Interface replacements in a nanobody directed at a bacterial SH3 domain-containing protein

Target, a bacterial SH3 domain-containing protein: MEARHYLVIQDHTSEFPEPITFEKGVPLTVGEKYEGPEGWENWIFCETPGQKGGWVPAQIIENITDNTARAREDYTARELNVQKGEQLIGTRTLNGWVWCQKSGSSESGWVPLENLQVNPAGENGSCDIK

Starting binder, a 123-residue nanobody: ELQLVESGGGLVQAGGSLTVSCAASGFTFSPPFMGWSRQAPGKERELVAAINKGGSYKYADTVKGRFTISRDNAKNTLYLQMNSLKPEDTAMYYCAASLKPRGGFRLEDFDYWGQGTQVTVSG

This is the structural model for those sequences.
Amino acid sequence: MEARHYLVIQDHTSEFPEPITFEKGVPLTVGEKYEGPEGWENWIFCETPGQKGGWVPAQIIENITDNTARAREDYTARELNVQKGEQLIGTRTLNGWVWCQKSGSSESGWVPLENLQVNPAGENGSCDIK
Amino acid sequence: ELQLVESGGGLVQAGGSLTVSCAASGFTFSPPFMGWSRQAPGKERELVAAINKGGSYKYADTVKGRFTISRDNAKNTLYLQMNSLKPEDTAMYYCAASLKPRGGFRLEDFDYWGQGTQVTVSG
Repeated sequence: MEARHYLVIQDHTSEFPEPITFEKGVPLTVGEKYEGPEGWENWIFCETPGQKGGWVPAQIIENITDNTARAREDYTARELNVQKGEQLIGTRTLNGWVWCQKSGSSESGWVPLENLQVNPAGENGSCDIK
Repeated sequence: ELQLVESGGGLVQAGGSLTVSCAASGFTFSPPFMGWSRQAPGKERELVAAINKGGSYKYADTVKGRFTISRDNAKNTLYLQMNSLKPEDTAMYYCAASLKPRGGFRLEDFDYWGQGTQVTVSG
């Protein structure tokens, strides 16, 4: 796990209130693979009982049969609402999205990497120029 | 060729109802997101409603409780049922689609647009 400090350079607002969320080991039904524009081939549509289906990074599922899989890890598709100028701590990047937490808040979620800039001044707090 | 074609627009009296539809063709898989925007004369285009492939949806505050978005993934068809229509709902209504698997409720998230269908609400 590697933490990085980010500055938000473009607003991001999540619009869908029911992100697919599951725990490690949960069985999943696997639907369409994403076949759209380049750079999105690592998404697969998944369903699990009691939830609306959603696109899931292929890296976090283990295929078992043609249409079944198991979760390799806990996952949520929840996104984080952010505004330009906010500072975030990001701990993971998947398929162009960064799992982030707002400074001074327990609020966390995915933010598009393209909306972020790495913020060297926000790292570790060292001010010693030697 | 990827196409979005709206239909069902027209003239309706205030308080009335209207359903607009959008036929999507040329897509090799169900679009992850579809939505409706509208543009009144002299105003900016605004996103009215969006729905993802899994069926989760969002509405603009101005239409919440009056409009219902739905889609039929097997037919690649998007619908907007508009109830309790007001003169301020008068606009050109545009169908939109995105092939991105994730995104926000923003006009810039949609890359494919129809030509629009006119809805006119008279008082």

The site on the target combines strand residues (Glu32, Trp43, Phe45, Trp55, Trp97 and Trp110) with loop residues, including Asp11 to Glu18, Tyr34, Tyr75 and Glu79. Numbering is sequential along each chain rather than by an antibody scheme. All structures and effects described here come from computational prediction, and none is measured. Each round is compared with the baseline, the best design up to that point, and its replacements are carried forward only where stated.

Round 1. The binder receives Phe29→Ile in CDR1 and Phe105→Thr in CDR3. Phe29 lies against target Tyr34, Glu35 and Gly36, while Phe105 touches target Glu15 and hydrogen-bonds to it through the backbone. The pair is predicted to improve binding and enters the baseline. Ile29 meets target Glu32, and Thr105 touches target Glu15 and Phe16, although binder Leu99 and Lys100 lose their contacts. Smaller side chains may let the loops settle differently, but this round cannot apportion the credit.

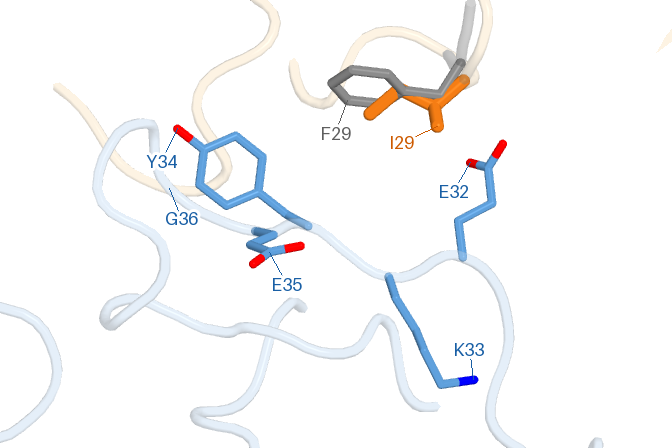
Phe29→Ile, with the old side chain in gray, the new one in orange and target residues Glu32 to Gly36 in blue. These views use one predicted model apiece and draw its polar contacts as dashes; the discussion ignores those that don't recur across predictions.

Round 2. Phe33→Ala removes a CDR1 ring that rests on target Phe16. With this replacement, the modelled complex appears more stable, and the variant becomes the baseline. Ala33 still touches Phe16, and two hydrogen bonds form from the CDR3 backbone: Gly103 to target Ser14, and Thr105 to the backbone of target Thr13. A methyl group probably leaves more room for the target's ring, letting its loop lie closer to CDR3.

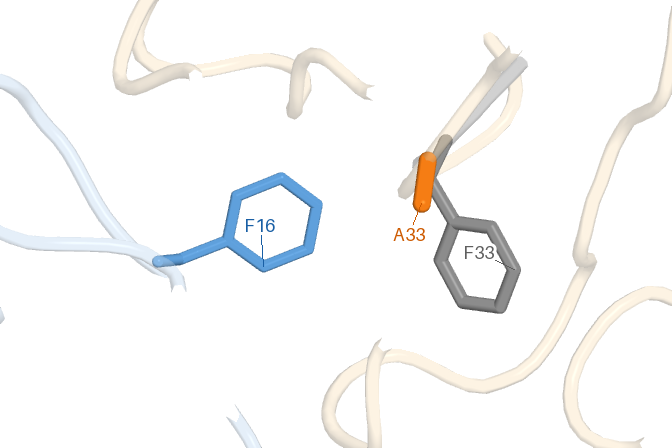
Phe33→Ala beside target Phe16.

Round 3. Pro32→Met in CDR1 is paired with Arg106→Thr in CDR3. In the baseline, Pro32 sits against target Trp55 and Arg106 against target Thr13. The prediction reads as a large loss in affinity. The variant cannot be placed on the target with confidence, so there are no new contacts to interpret, and either replacement could be responsible.

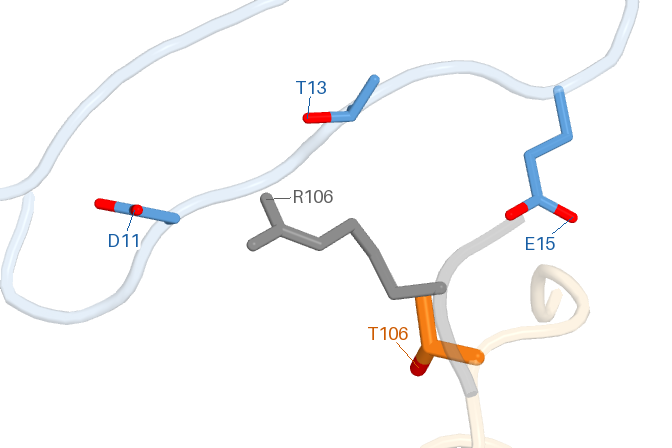
Arg106→Thr with target Asp11, Thr13 and Glu15.

Round 4. Lys53→Trp in CDR2 and Arg102→Met in CDR3 exchange positive side chains for hydrophobic ones. Lys53 forms a salt bridge with target Glu32 and lies along Phe45 and Trp55. Arg102 sits among target Trp43, Trp97 and Trp110, hydrogen-bonding to Tyr75 and pairing with Glu79. The computed verdict is a large loss. The binder shifts, and both new side chains find aromatic neighbours, including target Phe16 and Trp55. These contacts apparently do not compensate for the missing charge pairs.

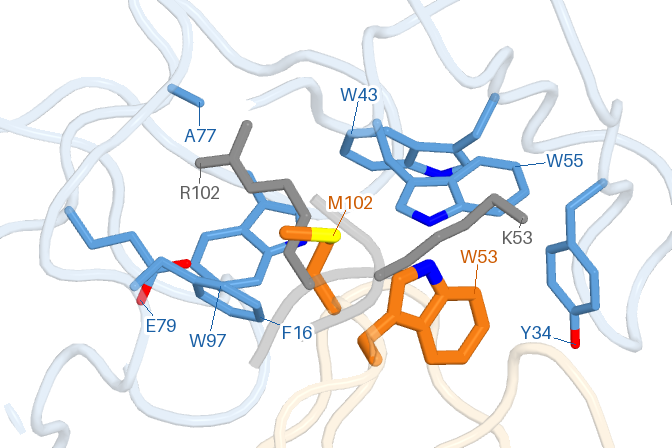
Arg102→Met and Lys53→Trp among target Phe16, Tyr34, Trp43, Trp55, Glu79 and Trp97.

Round 5. Ile29→Tyr in CDR1 accompanies Gly103→Lys in CDR3. In the current baseline, Ile29 rests on target Tyr34, and the Gly103 backbone bonds to target Ser14. Together the replacements are predicted to weaken binding. Tyr29 spans target Tyr34 to Gly36, as the starting phenylalanine does, and Lys103 touches target Glu15. The CDR3 bonds to target Ser14 and Thr13 disappear, which may outweigh the added packing.

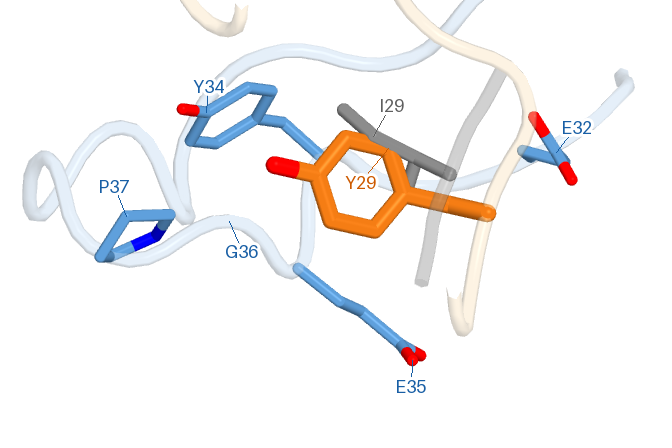
Ile29→Tyr with target Glu32 and Tyr34 to Pro37.

Round 6. Ile29→Met alone changes the binder side chain that meets target Tyr34. Carrying it, the modelled complex appears less stable than the baseline. Met29 keeps that contact and also reaches target Glu35 and Trp55, yet the CDR3 backbone again loses its bonds to target Thr13 and Ser14. The longer side chain may alter the seating of the binder enough to disturb another loop.

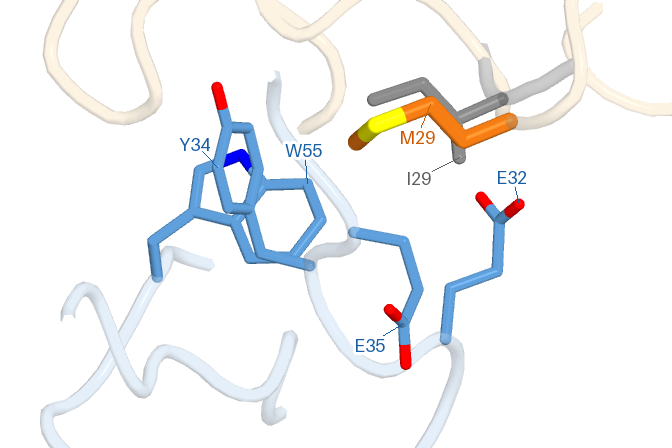
Ile29→Met with target Glu32, Tyr34, Glu35 and Trp55.

Round 7. Ile29→Ser is combined with Tyr57→Thr in CDR2. Ile29 contacts target Tyr34, whereas Tyr57 only grazes target Phe16 and Pro17. A large drop in affinity is expected. Ser29 hydrogen-bonds to target Glu32 and Thr57 stays peripheral, while binder Lys58 loses its salt bridge with target Glu15. Either the loss of hydrophobic packing at position 29 or reduced support for CDR2 could account for the result.

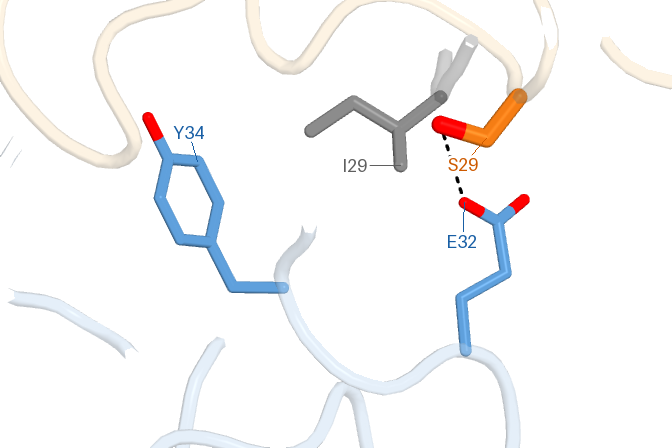
Ile29→Ser with target Glu32 and Tyr34.

Round 8. The replacements are Ile51→Leu in CDR2 and Arg102→Asn. Ile51 has only marginal contact with target Phe16, while Arg102 engages the target's tryptophan cluster, Tyr75 and Glu79. The predicted result is a large loss. Leu51 remains marginal, and Asn102 touches target Trp43 and Trp97 but no longer Trp110, Tyr75 or Glu79. A short, neutral amide probably cannot substitute for arginine here, although an effect of Leu51 is not excluded.

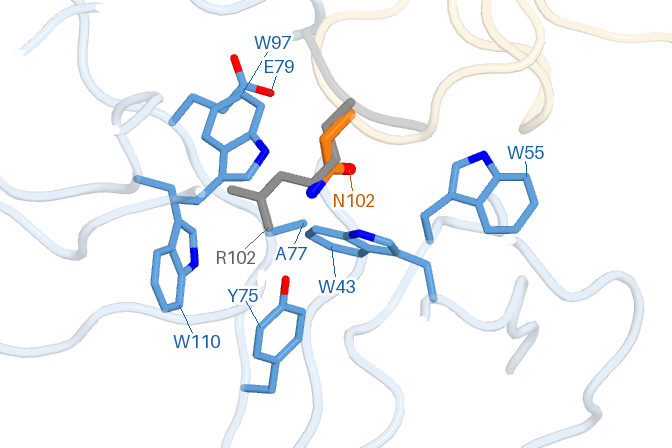
Arg102→Asn among target Trp43, Trp55, Tyr75, Glu79, Trp97 and Trp110.

Round 9. Gly55→Asn and Lys58→Val both fall in CDR2. Gly55 brushes target Lys52, and Lys58 lies against target Glu15 in a salt bridge. This combination is computed to worsen binding greatly. Asn55 adds little contact, Val58 has no consistent partner, and the binder moves, taking its Ala33 and Ala50 off target Phe16. The salt bridge may help to fix the orientation, though its role is not isolated.

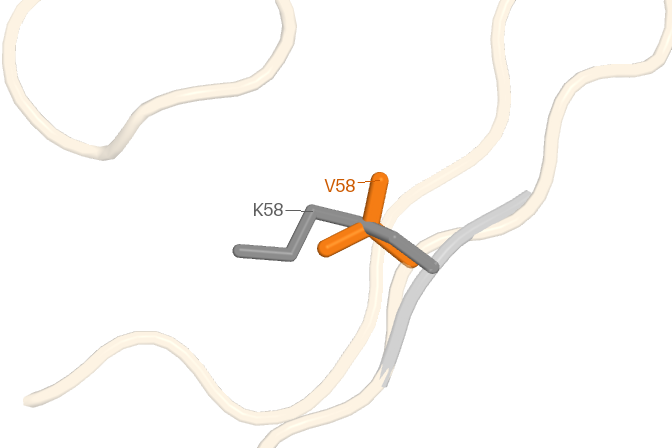
Lys58→Val, with the old binder superposed on the new pose and no target residue near enough to draw.

Round 10. Gly54→Pro in CDR2 is made with Gly103→Ala in CDR3. Binder Gly54 lightly touches target Phe45, Lys52 and Gly53, and binder Gly103 bonds to target Ser14. With both replacements, the predicted complex is far less stable. Pro54 makes fuller contact with the same neighbours, Ala103 loses the bond, and binder Ala33 and Ala50 leave target Phe16. One or both loops may depend on the small size or backbone freedom of glycine.

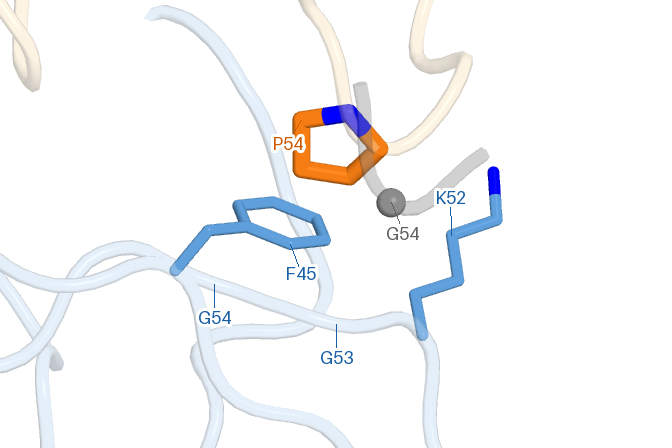
Binder Gly54→Pro with target Phe45, Lys52, Gly53 and Gly54.

Round 11. Ser30→Ala removes a hydroxyl from a CDR1 residue whose backbone hydrogen-bonds to target Glu32. The calculation points to lower affinity. Ala30 retains that bond, so the local contacts do not explain the outcome. Farther away, binder Thr105 exchanges its backbone bond with target Thr13 for a bond to Glu15, which suggests an indirect effect.

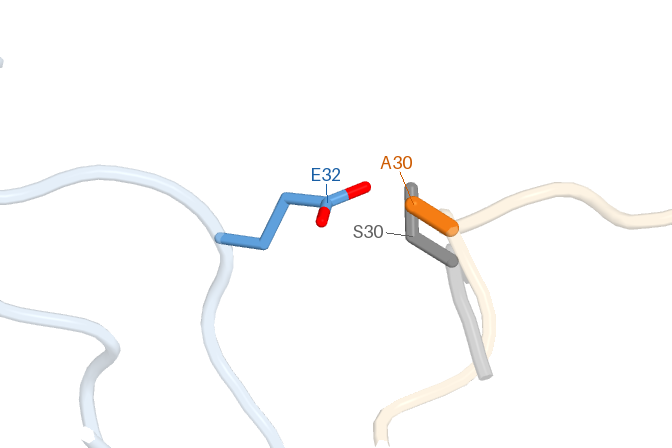
Ser30→Ala beside target Glu32.

Round 12. CDR2 receives Asn52→Met and Ser56→Pro. Both original residues lie against target Phe16, and Ser56 also touches target Pro17 and hydrogen-bonds to its backbone. The modelled verdict is a large loss. In a shifted pose, Met52 contacts target Glu15 and Phe16, Pro56 only packs against Pro17, and binder Ala33 and Ala50 separate from Phe16. Proline lacks the serine hydroxyl and methionine may crowd the ring, so either could contribute.

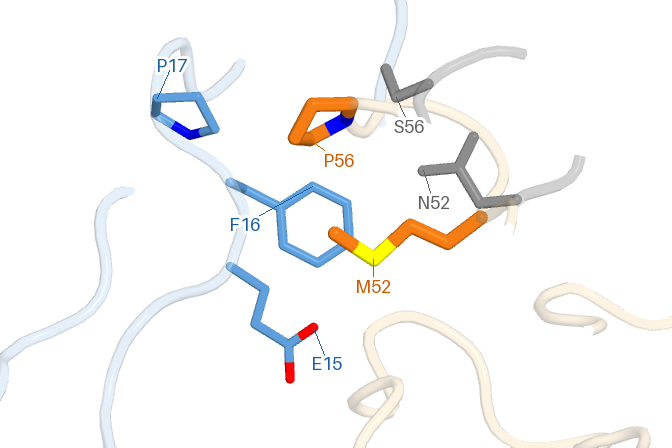
Ser56→Pro and Asn52→Met with target Glu15, Phe16 and Pro17, the old binder superposed on the new pose.

Round 13. Gly54→Thr alone adds a side chain where the binder skims target Phe45, Lys52 and Gly53. It is predicted to weaken binding. Thr54 packs against these residues, but binder Ala33 and Ala50 lose target Phe16, and Ser56 loses its bond to target Pro17. The same losses accompany proline in round 10, suggesting that bulk here levers the binder away from the Phe16 loop.

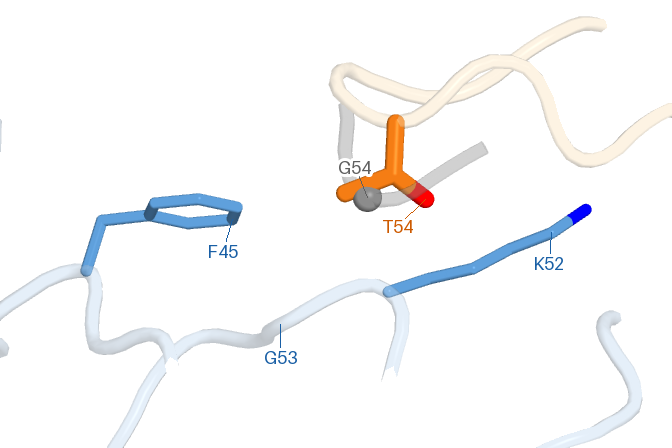
Gly54→Thr with target Phe45, Lys52 and Gly53.

Round 14. Lys53→Trp is now made singly, replacing the lysine that pairs with target Glu32 and lies along Phe45 and Trp55. The resulting complex appears far less stable in the prediction. Trp53 touches target Phe16 and Trp55 in a displaced pose, and binder Ala33, Ala50 and Ser56 all leave Phe16. This replacement therefore suffices for a large loss without Arg102→Met, probably through both the missing charge and the added bulk.

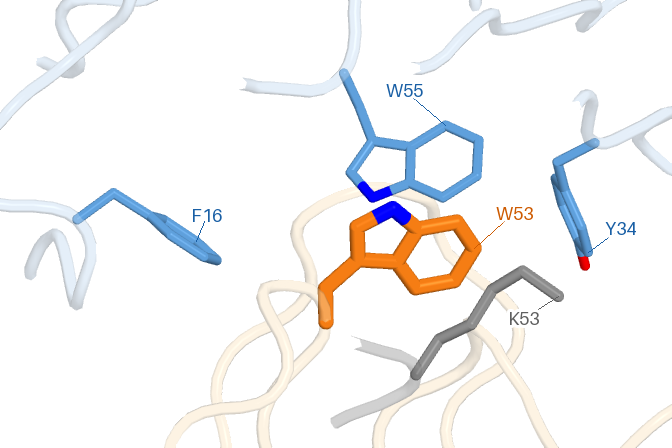
Lys53→Trp with target Phe16, Tyr34 and Trp55, the old binder superposed on the new pose.

Round 15. Ala33→Phe returns the starting residue to CDR1, alongside Thr105→Ile in CDR3. Ala33 and Thr105 both touch target Phe16, and Thr105 shares a backbone hydrogen bond with target Thr13. Predicted affinity falls sharply. Both new side chains still contact Phe16, but the CDR3 bonds to target Thr13 and Ser14 are gone. This mirrors round 2 and is consistent with crowding by Phe33, although Ile105 may also contribute.

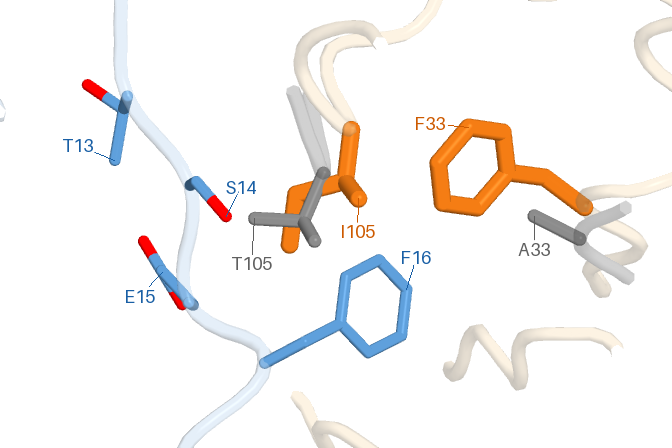
Thr105→Ile and Ala33→Phe with target Thr13 to Phe16.

Round 16. Ile29→Val is paired with Gly104→Pro in CDR3. Ile29 rests on target Tyr34, and Gly104 makes glancing contact with target His12, Thr13, Ser14 and Glu79. The computed outcome is a large loss. Val29 meets target Glu32 instead, Pro104 just reaches target Phe16, and binder Ser30 and Lys58 lose their respective links to target Glu32 and Glu15. Proline may distort CDR3, but its effect cannot be separated from that of valine.

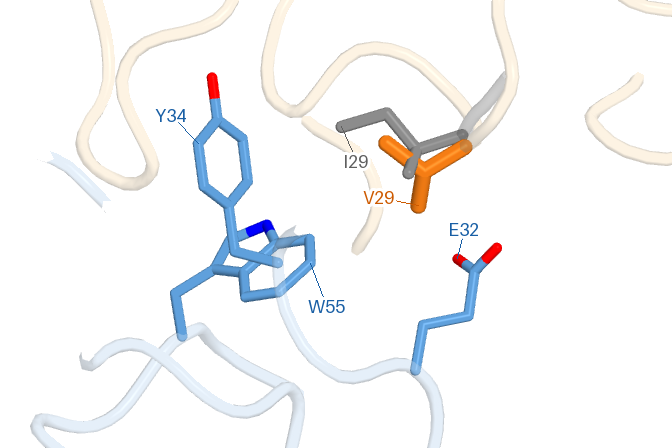
Ile29→Val with target Glu32, Tyr34 and Trp55.

Round 17. Thr105→Phe alone reinstates the starting residue where threonine touches target Phe16 and bonds to the Thr13 backbone. It is expected to worsen binding greatly. Phe105 spreads over target Glu15, Phe16 and Pro17, but the Thr13 bond is lost, and binder Ala50 and Ser56 come away from Phe16. The ring probably competes with CDR2 for space around this loop, which supports a role for Thr105 in round 1.

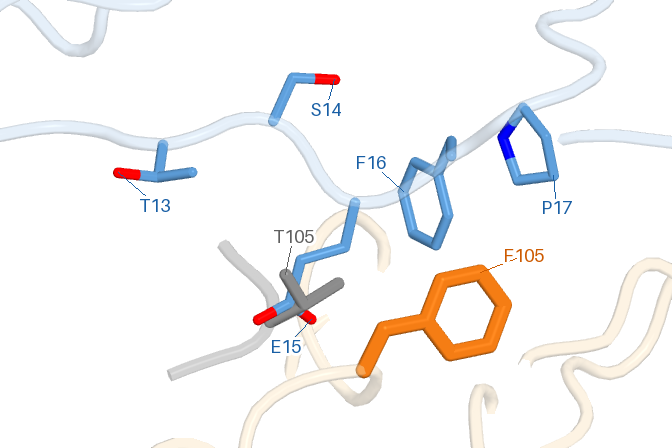
Thr105→Phe with target Thr13 to Pro17.

Round 18. Ser56→Glu in CDR2 is combined with Lys100→Phe in CDR3. Ser56 contacts target Phe16 and Pro17, bonding to the latter's backbone, whereas Lys100 has no persistent partner. Carrying both, the modelled complex appears far less stable, and no reliable pose emerges. A new negative charge near target Glu15 and Glu18 could be repelled, but no contacts are available to support this or to exclude Phe100.

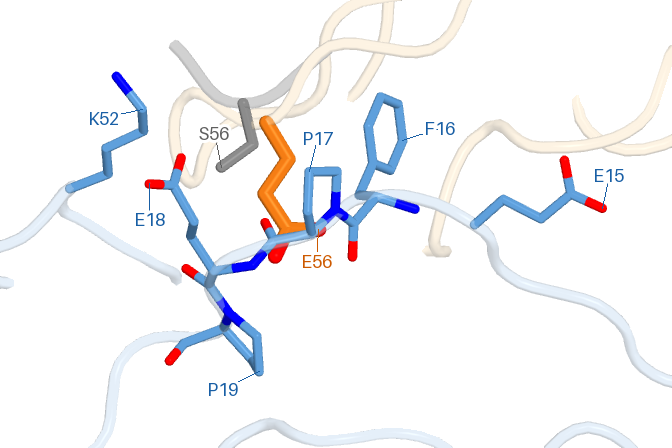
Ser56→Glu with target Glu15 to Pro19 and Lys52, the variant superposed on the earlier design's pose.

The best design overall is the baseline from round 2, carrying Phe29→Ile, Phe33→Ala and Phe105→Thr. It ranks far above the starting design, and its interface is predicted with moderate confidence.

Final binder: ELQLVESGGGLVQAGGSLTVSCAASGFTISPPAMGWSRQAPGKERELVAAINKGGSYKYADTVKGRFTISRDNAKNTLYLQMNSLKPEDTAMYYCAASLKPRGGTRLEDFDYWGQGTQVTVSG

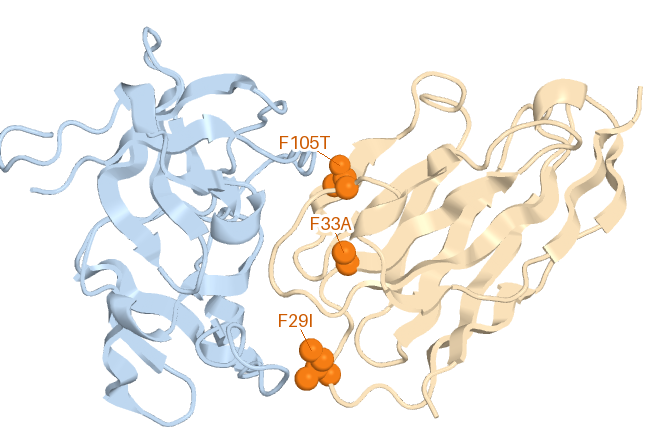
The whole final complex, with the target in pale blue, the binder in pale orange and the side chains that differ from the start as orange spheres.

The predictions favor a binder that surrounds target Phe16 with compact side chains, here Ala33, Ala50, Asn52, Ser56 and Thr105. This arrangement appears to permit hydrogen bonds from binder Ser56, Gly103 and Thr105 to target Pro17, Ser14 and Thr13, respectively. Single replacements support alanine at position 33 and threonine at 105 over phenylalanine.

They also favor long, positive side chains that can lie along aromatic rings or reach an acid. Binder Lys53 pairs with target Glu32, Arg102 with Glu79 beside the tryptophan cluster, and Lys58 with Glu15, though only Lys53 is tested alone. Binder Ile29, Pro32 and the untested Pro101 supply nonpolar packing around target Tyr34 and Trp55. Isoleucine is preferred to methionine at position 29, serine to alanine at 30, and glycine to threonine at 54.

The predictions disfavor bulk around target Phe16, removal of the salt-bridging charges and, on the evidence of paired replacements, new prolines in CDR2 or CDR3. Extra local contact is not rewarded when it costs the binder its fit along the target loop from Thr13 to Pro17.